A nanobody against a Massilia heavy-metal-associated domain

The site on this heavy-metal-associated domain-containing protein from Massilia posed a mixed chemical problem. Its strands offered small hydrophobic side chains interspersed with polar ones, while a neighboring helix and loop presented opposite charges and exposed backbone. A binder had to cover the nonpolar surface without leaving polar groups buried and unpaired.

Target sequence: MIHQNLQLAGVLDAAGVAKITKALRAIDGVAEAVASDGASRVGIVYDSDSTSAQEIAAVLERAGYPLHDKPKSGGGCCGACGGSGH

Starting nanobody (VHH): QVQLVESGGGSAQPGGSLRLSCAVSGSLAGLVYIGWFRQAPGKQRELVARIIIRKDTANYADSVKGRFTISRDNGWNTVYLQSNSLKPEDSAVYYCNVNLLDPETLEPYNYWGQGTQVTVSS

This is the structural model for those sequences.
Amino acid sequence: MIHQNLQLAGVLDAAGVAKITKALRAIDGVAEAVASDGASRVGIVYDSDSTSAQEIAAVLERAGYPLHDKPKSGGGCCGACGGSGH
Amino acid sequence: QVQLVESGGGSAQPGGSLRLSCAVSGSLAGLVYIGWFRQAPGKQRELVARIIIRKDTANYADSVKGRFTISRDNGWNTVYLQSNSLKPEDSAVYYCNVNLLDPETLEPYNYWGQGTQVTVSS
Repeated sequence: MIHQNLQLAGVLDAAGVAKITKALRAIDGVAEAVASDGASRVGIVYDSDSTSAQEIAAVLERAGYPLHDKPKSGGGCCGACGGSGH
Repeated sequence: QVQLVESGGGSAQPGGSLRLSCAVSGSLAGLVYIGWFRQAPGKQRELVARIIIRKDTANYADSVKGRFTISRDNGWNTVYLQSNSLKPEDSAVYYCNVNLLDPETLEPYNYWGQGTQVTVSS
């Protein structure tokens, strides 16, 4: 079993906790999912033979709670500035 | 905080059966799974069977499917491994294992028993 702490882009309210824990627990191969109201982290335990980090991320995105781990390039604003003449 | 005591190990003939028991006590908040691992001399510790608490379903290693059955009492005070059609390659120390996910810190914890020897004569 793989244990992972997932960082969300946003902060959970009580409705968000209920929604994502229900959705994650429904995935075949997820043993447990735990989150708290006011937090932006989700603890998950899953079987990598039955599911994947990619499937888990897709479920969270469809639930409206995408992961934070899609970092934008550090020069996103500065890349536009550099391209525009800074 | 969690204490695990295995029993029921011993010697068996090929084709025989043993039932292992694990007495579970202590704080089980955040229990994710409970089960059995085994380790033969010169080998890595390997999964035998576990129960996923939230789903109340069992996972088995391919090497024991159809021969071993994991079960539990309703209070999770005892977990059993019924080991049928035993083979010499089943000879190992069998360990009870508990996995927790702390609901506040999200940290994993694993607890292990002392182990019970299973020996299947060749």

All structures and binding effects here were computed, and would need confirming by experiment. Residues are numbered sequentially along each chain, without an antibody numbering scheme.

In the starting model, the binder's V32 in CDR1 lay against target E32 and V45, CDR2 reached target M1 and the stretch from R25 to E32, and CDR3 covered the strands around target H3, V34 and G43. Each trial was compared with the parent sequence, the best design up to that point.

Trial 1. Y33M/R54Y changed a CDR1 tyrosine that rested on target M1 and a CDR2 arginine that formed a salt bridge with target E32 while lying against the like-charged R25. The predicted effect was strongly negative. No reliable binding pose emerged, so the damage could not be traced to either edit.

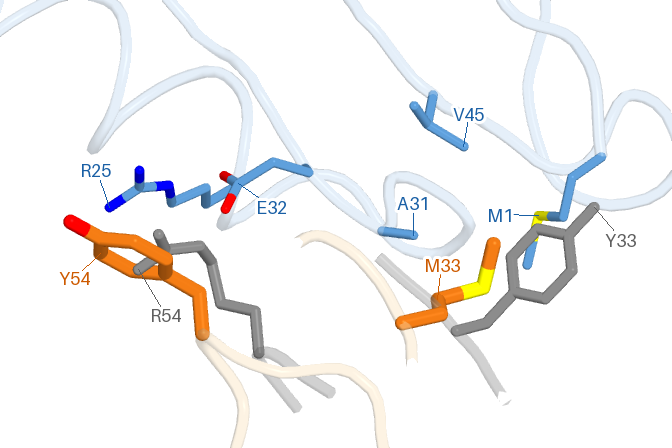
Y33M/R54Y with target M1, R25, A31, E32 and V45, showing old side chains in gray, new ones in orange and target residues in blue. Here and below, any dashes link polar atoms that lie close in one sampled model; the text follows the consensus of the predictions, so the two can differ.

Trial 2. L31V/P108V replaced a CDR1 leucine with no stable target contact and a CDR3 proline that sat against target H3. The pair was expected to help and was carried forward. V31 grazed target E32, V108 kept the H3 contact, and the binder's P103 gained contact with target V34 and a backbone hydrogen bond to S36. Although binder K55 lost its bond to target V30 and L101 left H3, CDR3 may have settled better overall.

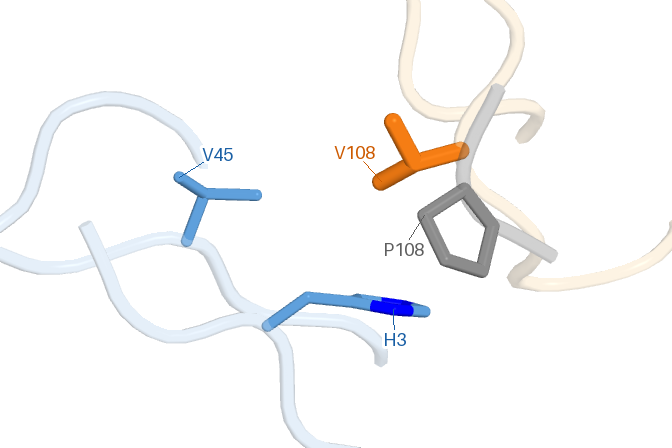
P108V with target H3 and V45.

Trial 3. K55Y exchanged a CDR2 lysine that hydrogen-bonded to the backbone of target R25 and I27. The calculation disfavored it. Tyrosine bonded to the backbone of R25 and V30 and leaned on A31, but a flexible, positive side chain probably suited the carbonyls at this helix end better.

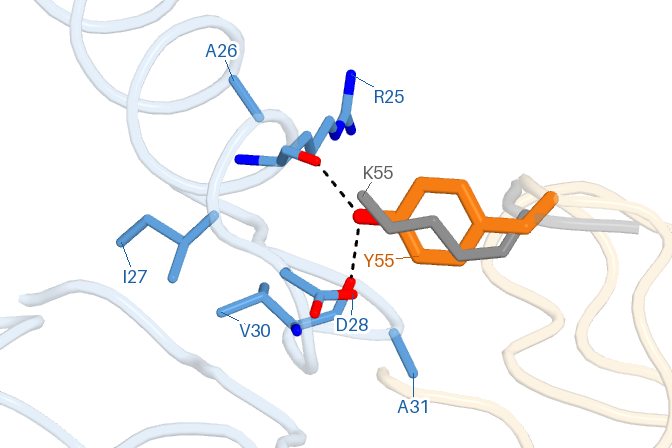
K55Y with target R25, I27, V30 and A31.

Trial 4. N59S/L101I altered a CDR2 asparagine that brushed target M1 and a CDR3 leucine seated on target E32, V34, G43 and I44. The result was inferior by the score. S59 made no lasting contact, and I101 kept V34 but otherwise shifted to H3 and V45. Branching nearer the backbone may have spoiled the fit over G43, though the edits were not separated.

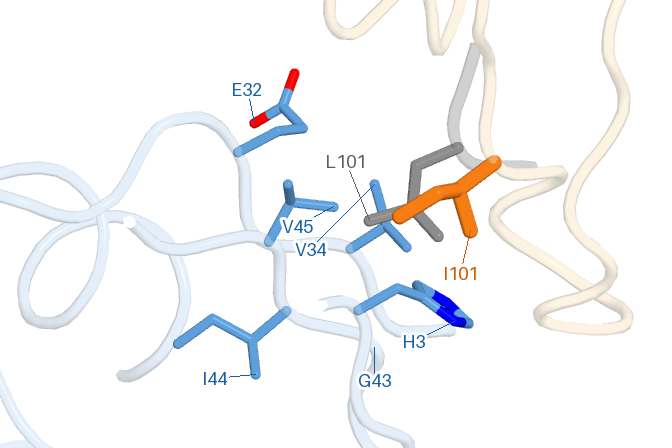
L101I with target H3, E32, V34, G43, I44 and V45.

Trial 5. T57R lengthened a CDR2 threonine that had no persistent contact with the target. This was computed to be favorable, and R57 joined the parent sequence. The arginine formed a salt bridge with target D28 and a hydrogen bond to its backbone, apparently reaching an acidic loop residue too distant for threonine.

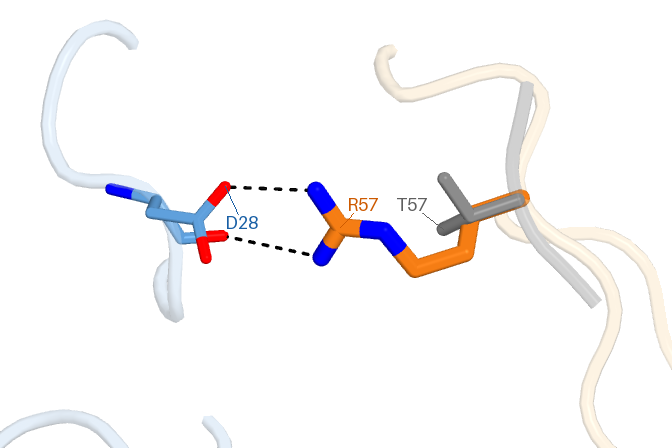
T57R with target D28.

Trial 6. V108A trimmed the CDR3 valine lying against target H3. The edit was expected to hurt. Alanine still touched H3 but presumably covered less of the ring, and binder R54 and K55 lost their packing against target E32 and D28, respectively.

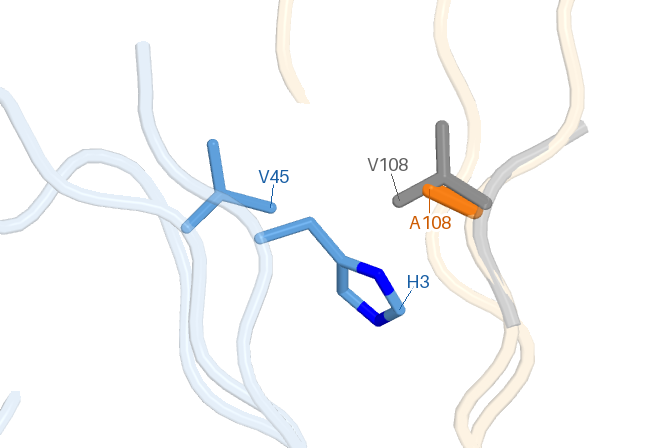
V108A with target H3 and V45.

Trial 7. I52G/L101Q changed a CDR2 isoleucine contacting target M1 and A31, along with the leucine over target V34 and G43. The design was far inferior by the score, and no dependable complex was modelled. Deleting one hydrophobic side chain and making another polar plausibly removed too much nonpolar contact, but their shares were unknown.

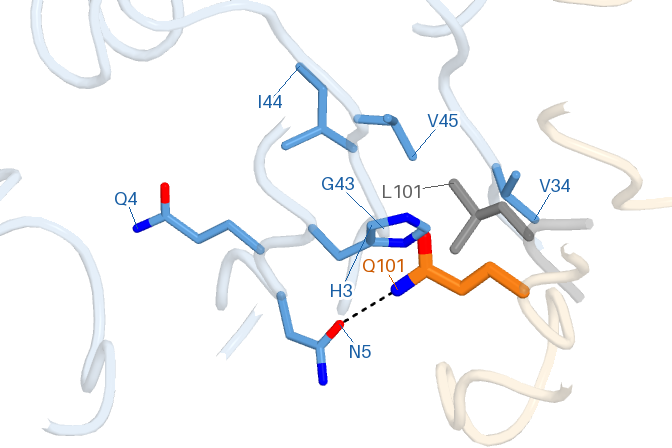
L101Q with target H3, N5, V34, G43, I44 and V45.

Trial 8. L101Y, alone, put an aromatic ring in place of that leucine on target E32, V34, G43 and I44. Its predicted effect was negative. Tyrosine spread to H3 and V45 and hydrogen-bonded to N5 and the Q4 backbone, but binder L106 traded its backbone bond to target H3 for one to N5. The ring seemed to shift CDR3 out of its preferred position despite the added contacts.

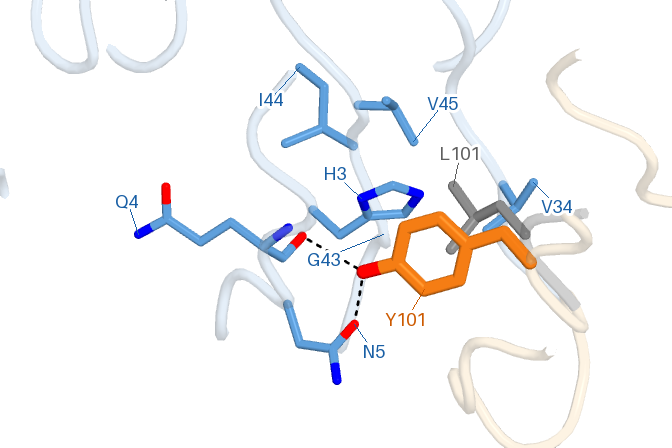
L101Y with target H3, Q4, N5, V34, G43, I44 and V45.

Trial 9. R54A/E107S shortened the arginine that met target R25 and E32 and a CDR3 glutamate that skimmed target H3 and N5. The combination was computed to be unfavorable. A54 only grazed target A31, and S107 only H3. Lost packing and the lost salt bridge at position 54 were plausible causes, though neither edit was tested alone.

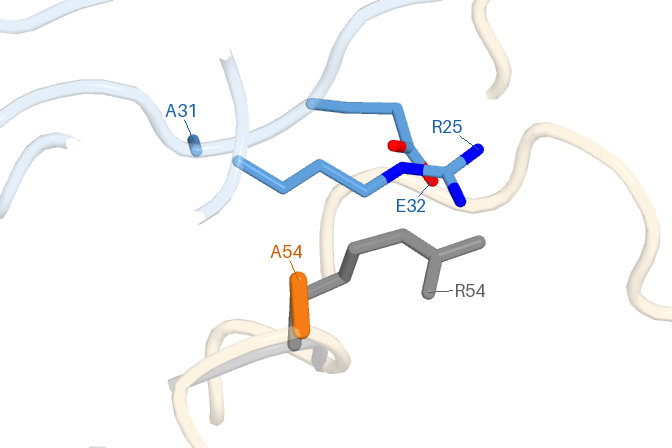
R54A with target R25, A31 and E32.

Trial 10. G30H/K55V replaced a CDR1 glycine at the edge of target E32 and the lysine that bonded to the target's R25 and I27 backbone and lay along D28. The calculation strongly disfavored the pair. Neither new residue held a contact, and binder R57 lost its bond to the D28 backbone. Valine's side chain could not donate hydrogen bonds, and losing glycine may also have strained CDR1.

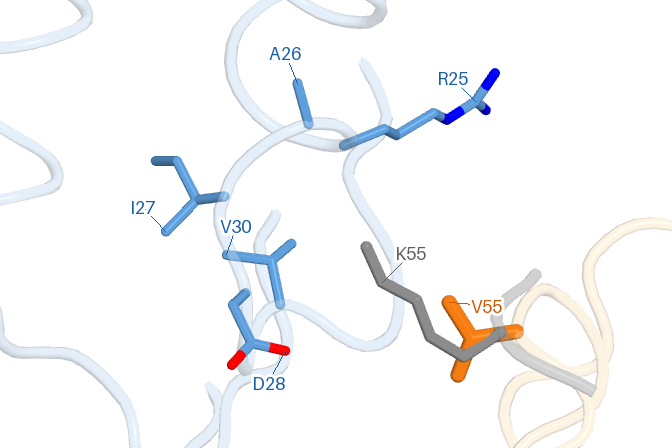
K55V with target R25, I27, D28 and V30.

Trial 11. A29E/L100R introduced charges in CDR1 and CDR3, at positions with no sustained target contact. The design was superior by the score and became the parent sequence. Neither new side chain engaged the target, so the contacts did not explain the gain.

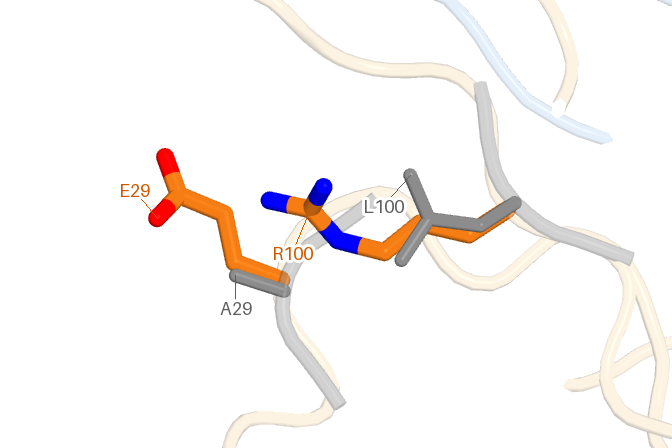
A29E/L100R, with no target residue near enough to be drawn.

Trial 12. G30R/L106N changed the glycine beside target E32 and V34 and a CDR3 leucine that covered target N5, R41, V42 and G43, its backbone bonded to H3. These edits were expected to hurt. R30 came near the like-charged target R25, while N106 kept the backbone bond and added a hydrogen bond to N5 but lost R41 and V42. Repulsion, reduced packing or both could have been responsible.

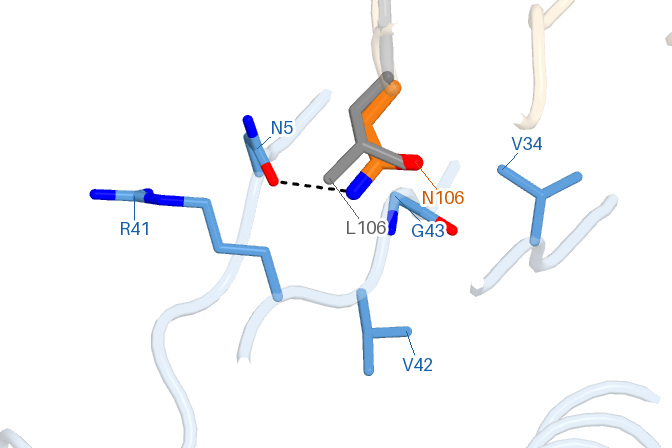
L106N with target N5, V34, R41, V42 and G43.

Trial 13. V32I/V108G enlarged the CDR1 valine on target E32 and V45 and removed the side chain against target H3. The predicted effect was large and negative. I32 kept the same partners, whereas G108 scarcely reached H3, and binder L101 lost target E32 and G43. Together with trial 6, this suggested that position 108 needed bulk, although I32 may have contributed.

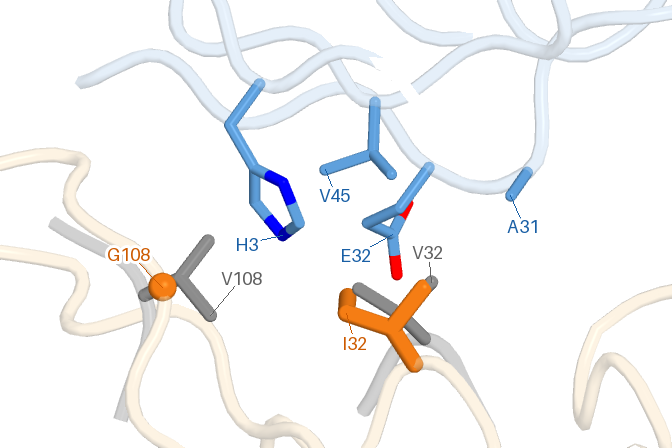
V32I/V108G with target H3, A31, E32 and V45.

Trial 14. V31L restored the original leucine where the binder's valine lightly touched target E32. The reversal was computed to be unfavorable. Leucine touched E32 just as lightly, leaving the cause unclear, but the result suggested that V31 had contributed to the gain in trial 2.

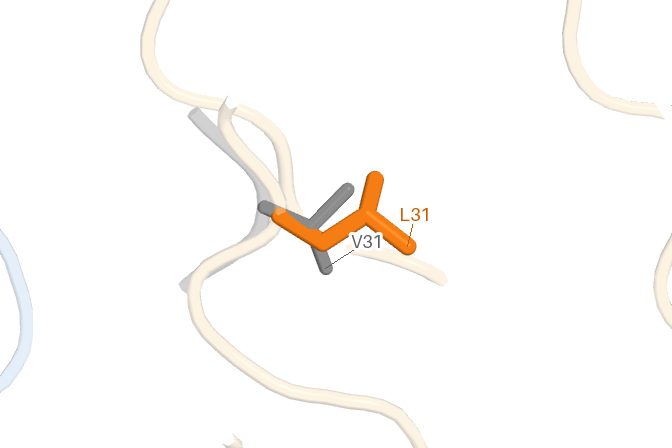
V31L, with no target residue near enough to be drawn.

Trial 15. R54L/L101F replaced the arginine at target R25 and E32 and the leucine on target E32, V34, G43 and I44. The calculation disfavored this by a wide margin. L54 lay against R25 and A31 without a salt bridge. F101 extended to H3 and V45, and binder P103 lost target V34. As with tyrosine, the ring may have displaced CDR3, though L54 could have shared the blame.

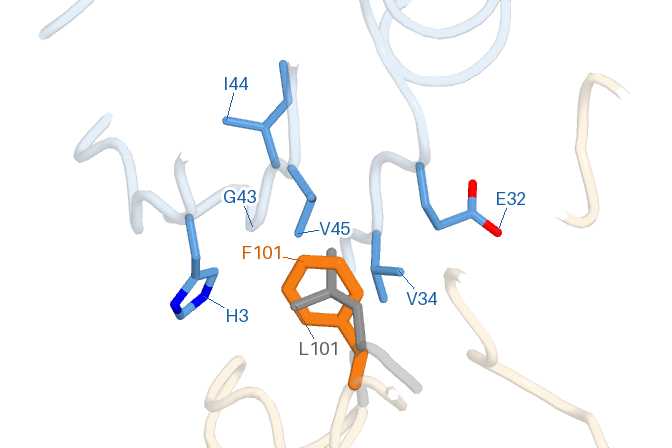
L101F with target H3, E32, V34, G43, I44 and V45.

Trial 16. R54M/V108I changed the same arginine, salt-bridged to target E32, and the valine against target H3. The predicted effect was about neutral, and the parent sequence stayed. M54 rested on target R25 and A31, and I108 kept H3. The salt bridge therefore looked dispensable in this combination, perhaps because methionine retained a long, flexible chain while removing repulsion from R25.

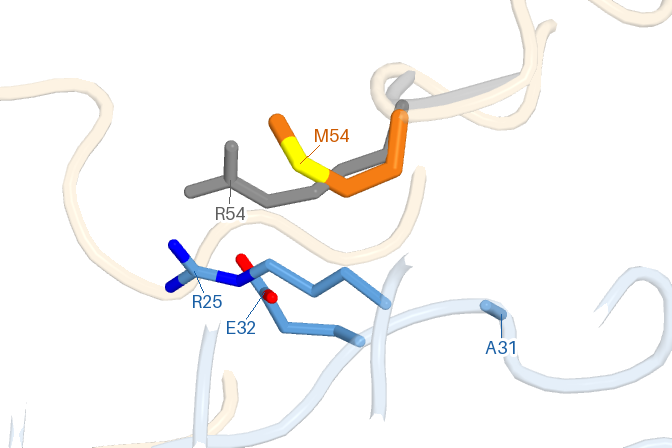
R54M with target R25, A31 and E32.

Trial 17. N59L/E107R altered a CDR2 asparagine, by then without a stable contact, and the glutamate at the fringe of target H3 and N5. The pair was roughly equal to the parent sequence by the score and was not kept. L59 stayed clear of the target and R107 merely brushed H3. Despite some shifted contacts elsewhere, both positions appeared peripheral.

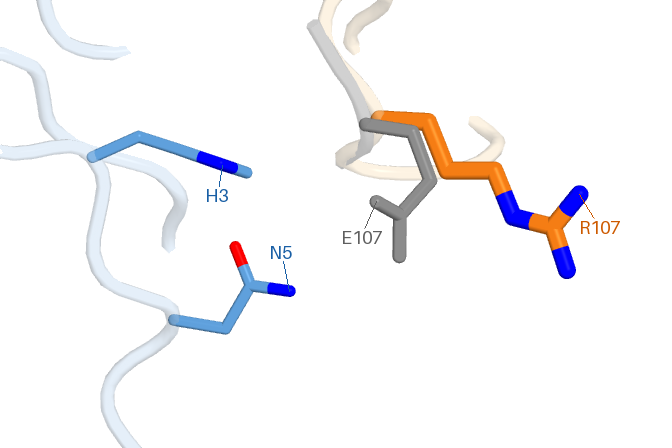
E107R with target H3 and N5.

The best design was that of trial 11, carrying A29E/L31V/T57R/L100R/P108V. It was far superior to the start by the score, and its interface was modelled with confidence.

Final sequence: QVQLVESGGGSAQPGGSLRLSCAVSGSLEGVVYIGWFRQAPGKQRELVARIIIRKDRANYADSVKGRFTISRDNGWNTVYLQSNSLKPEDSAVYYCNVNRLDPETLEVYNYWGQGTQVTVSS

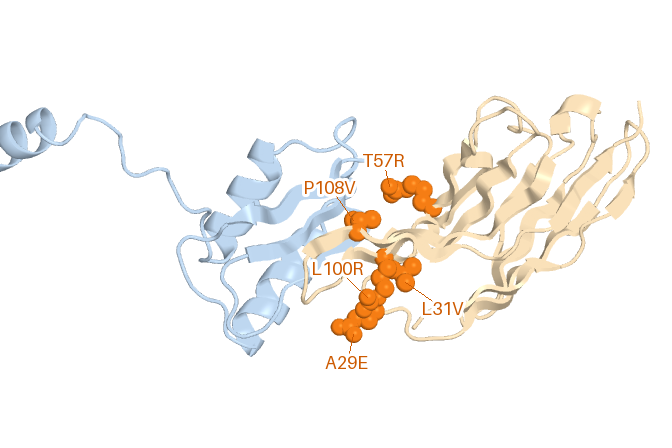
The final complex, with the target in pale blue, the binder in pale orange and side chains that differ from the start as orange spheres.

On the target's strands, the predictions favored aliphatic binder residues: leucine at 101 over V34 and G43, leucine at 106 across N5 and R41 to G43 with its backbone bonded to H3, and valine, or possibly isoleucine, at 108 against H3. Binder V32, I52 and P103 completed this surface. At the target's helix end and acidic loop, they favored lysine at binder position 55 for the R25 and I27 backbone and arginine at 57 for D28. Position 54 seemed to need a long side chain, with arginine retained and methionine tolerated alongside I108. Binder V31 and the E29/R100 pair were also favored, for reasons the contacts did not reveal.

The predictions argued against aromatic rings at binder positions 55 and 101, and against shrinking 108. Less certainly, because those edits came in pairs, they argued against polar residues at 101 or 106, stripping the side chain from 52 or 54, and bulky replacements for G30.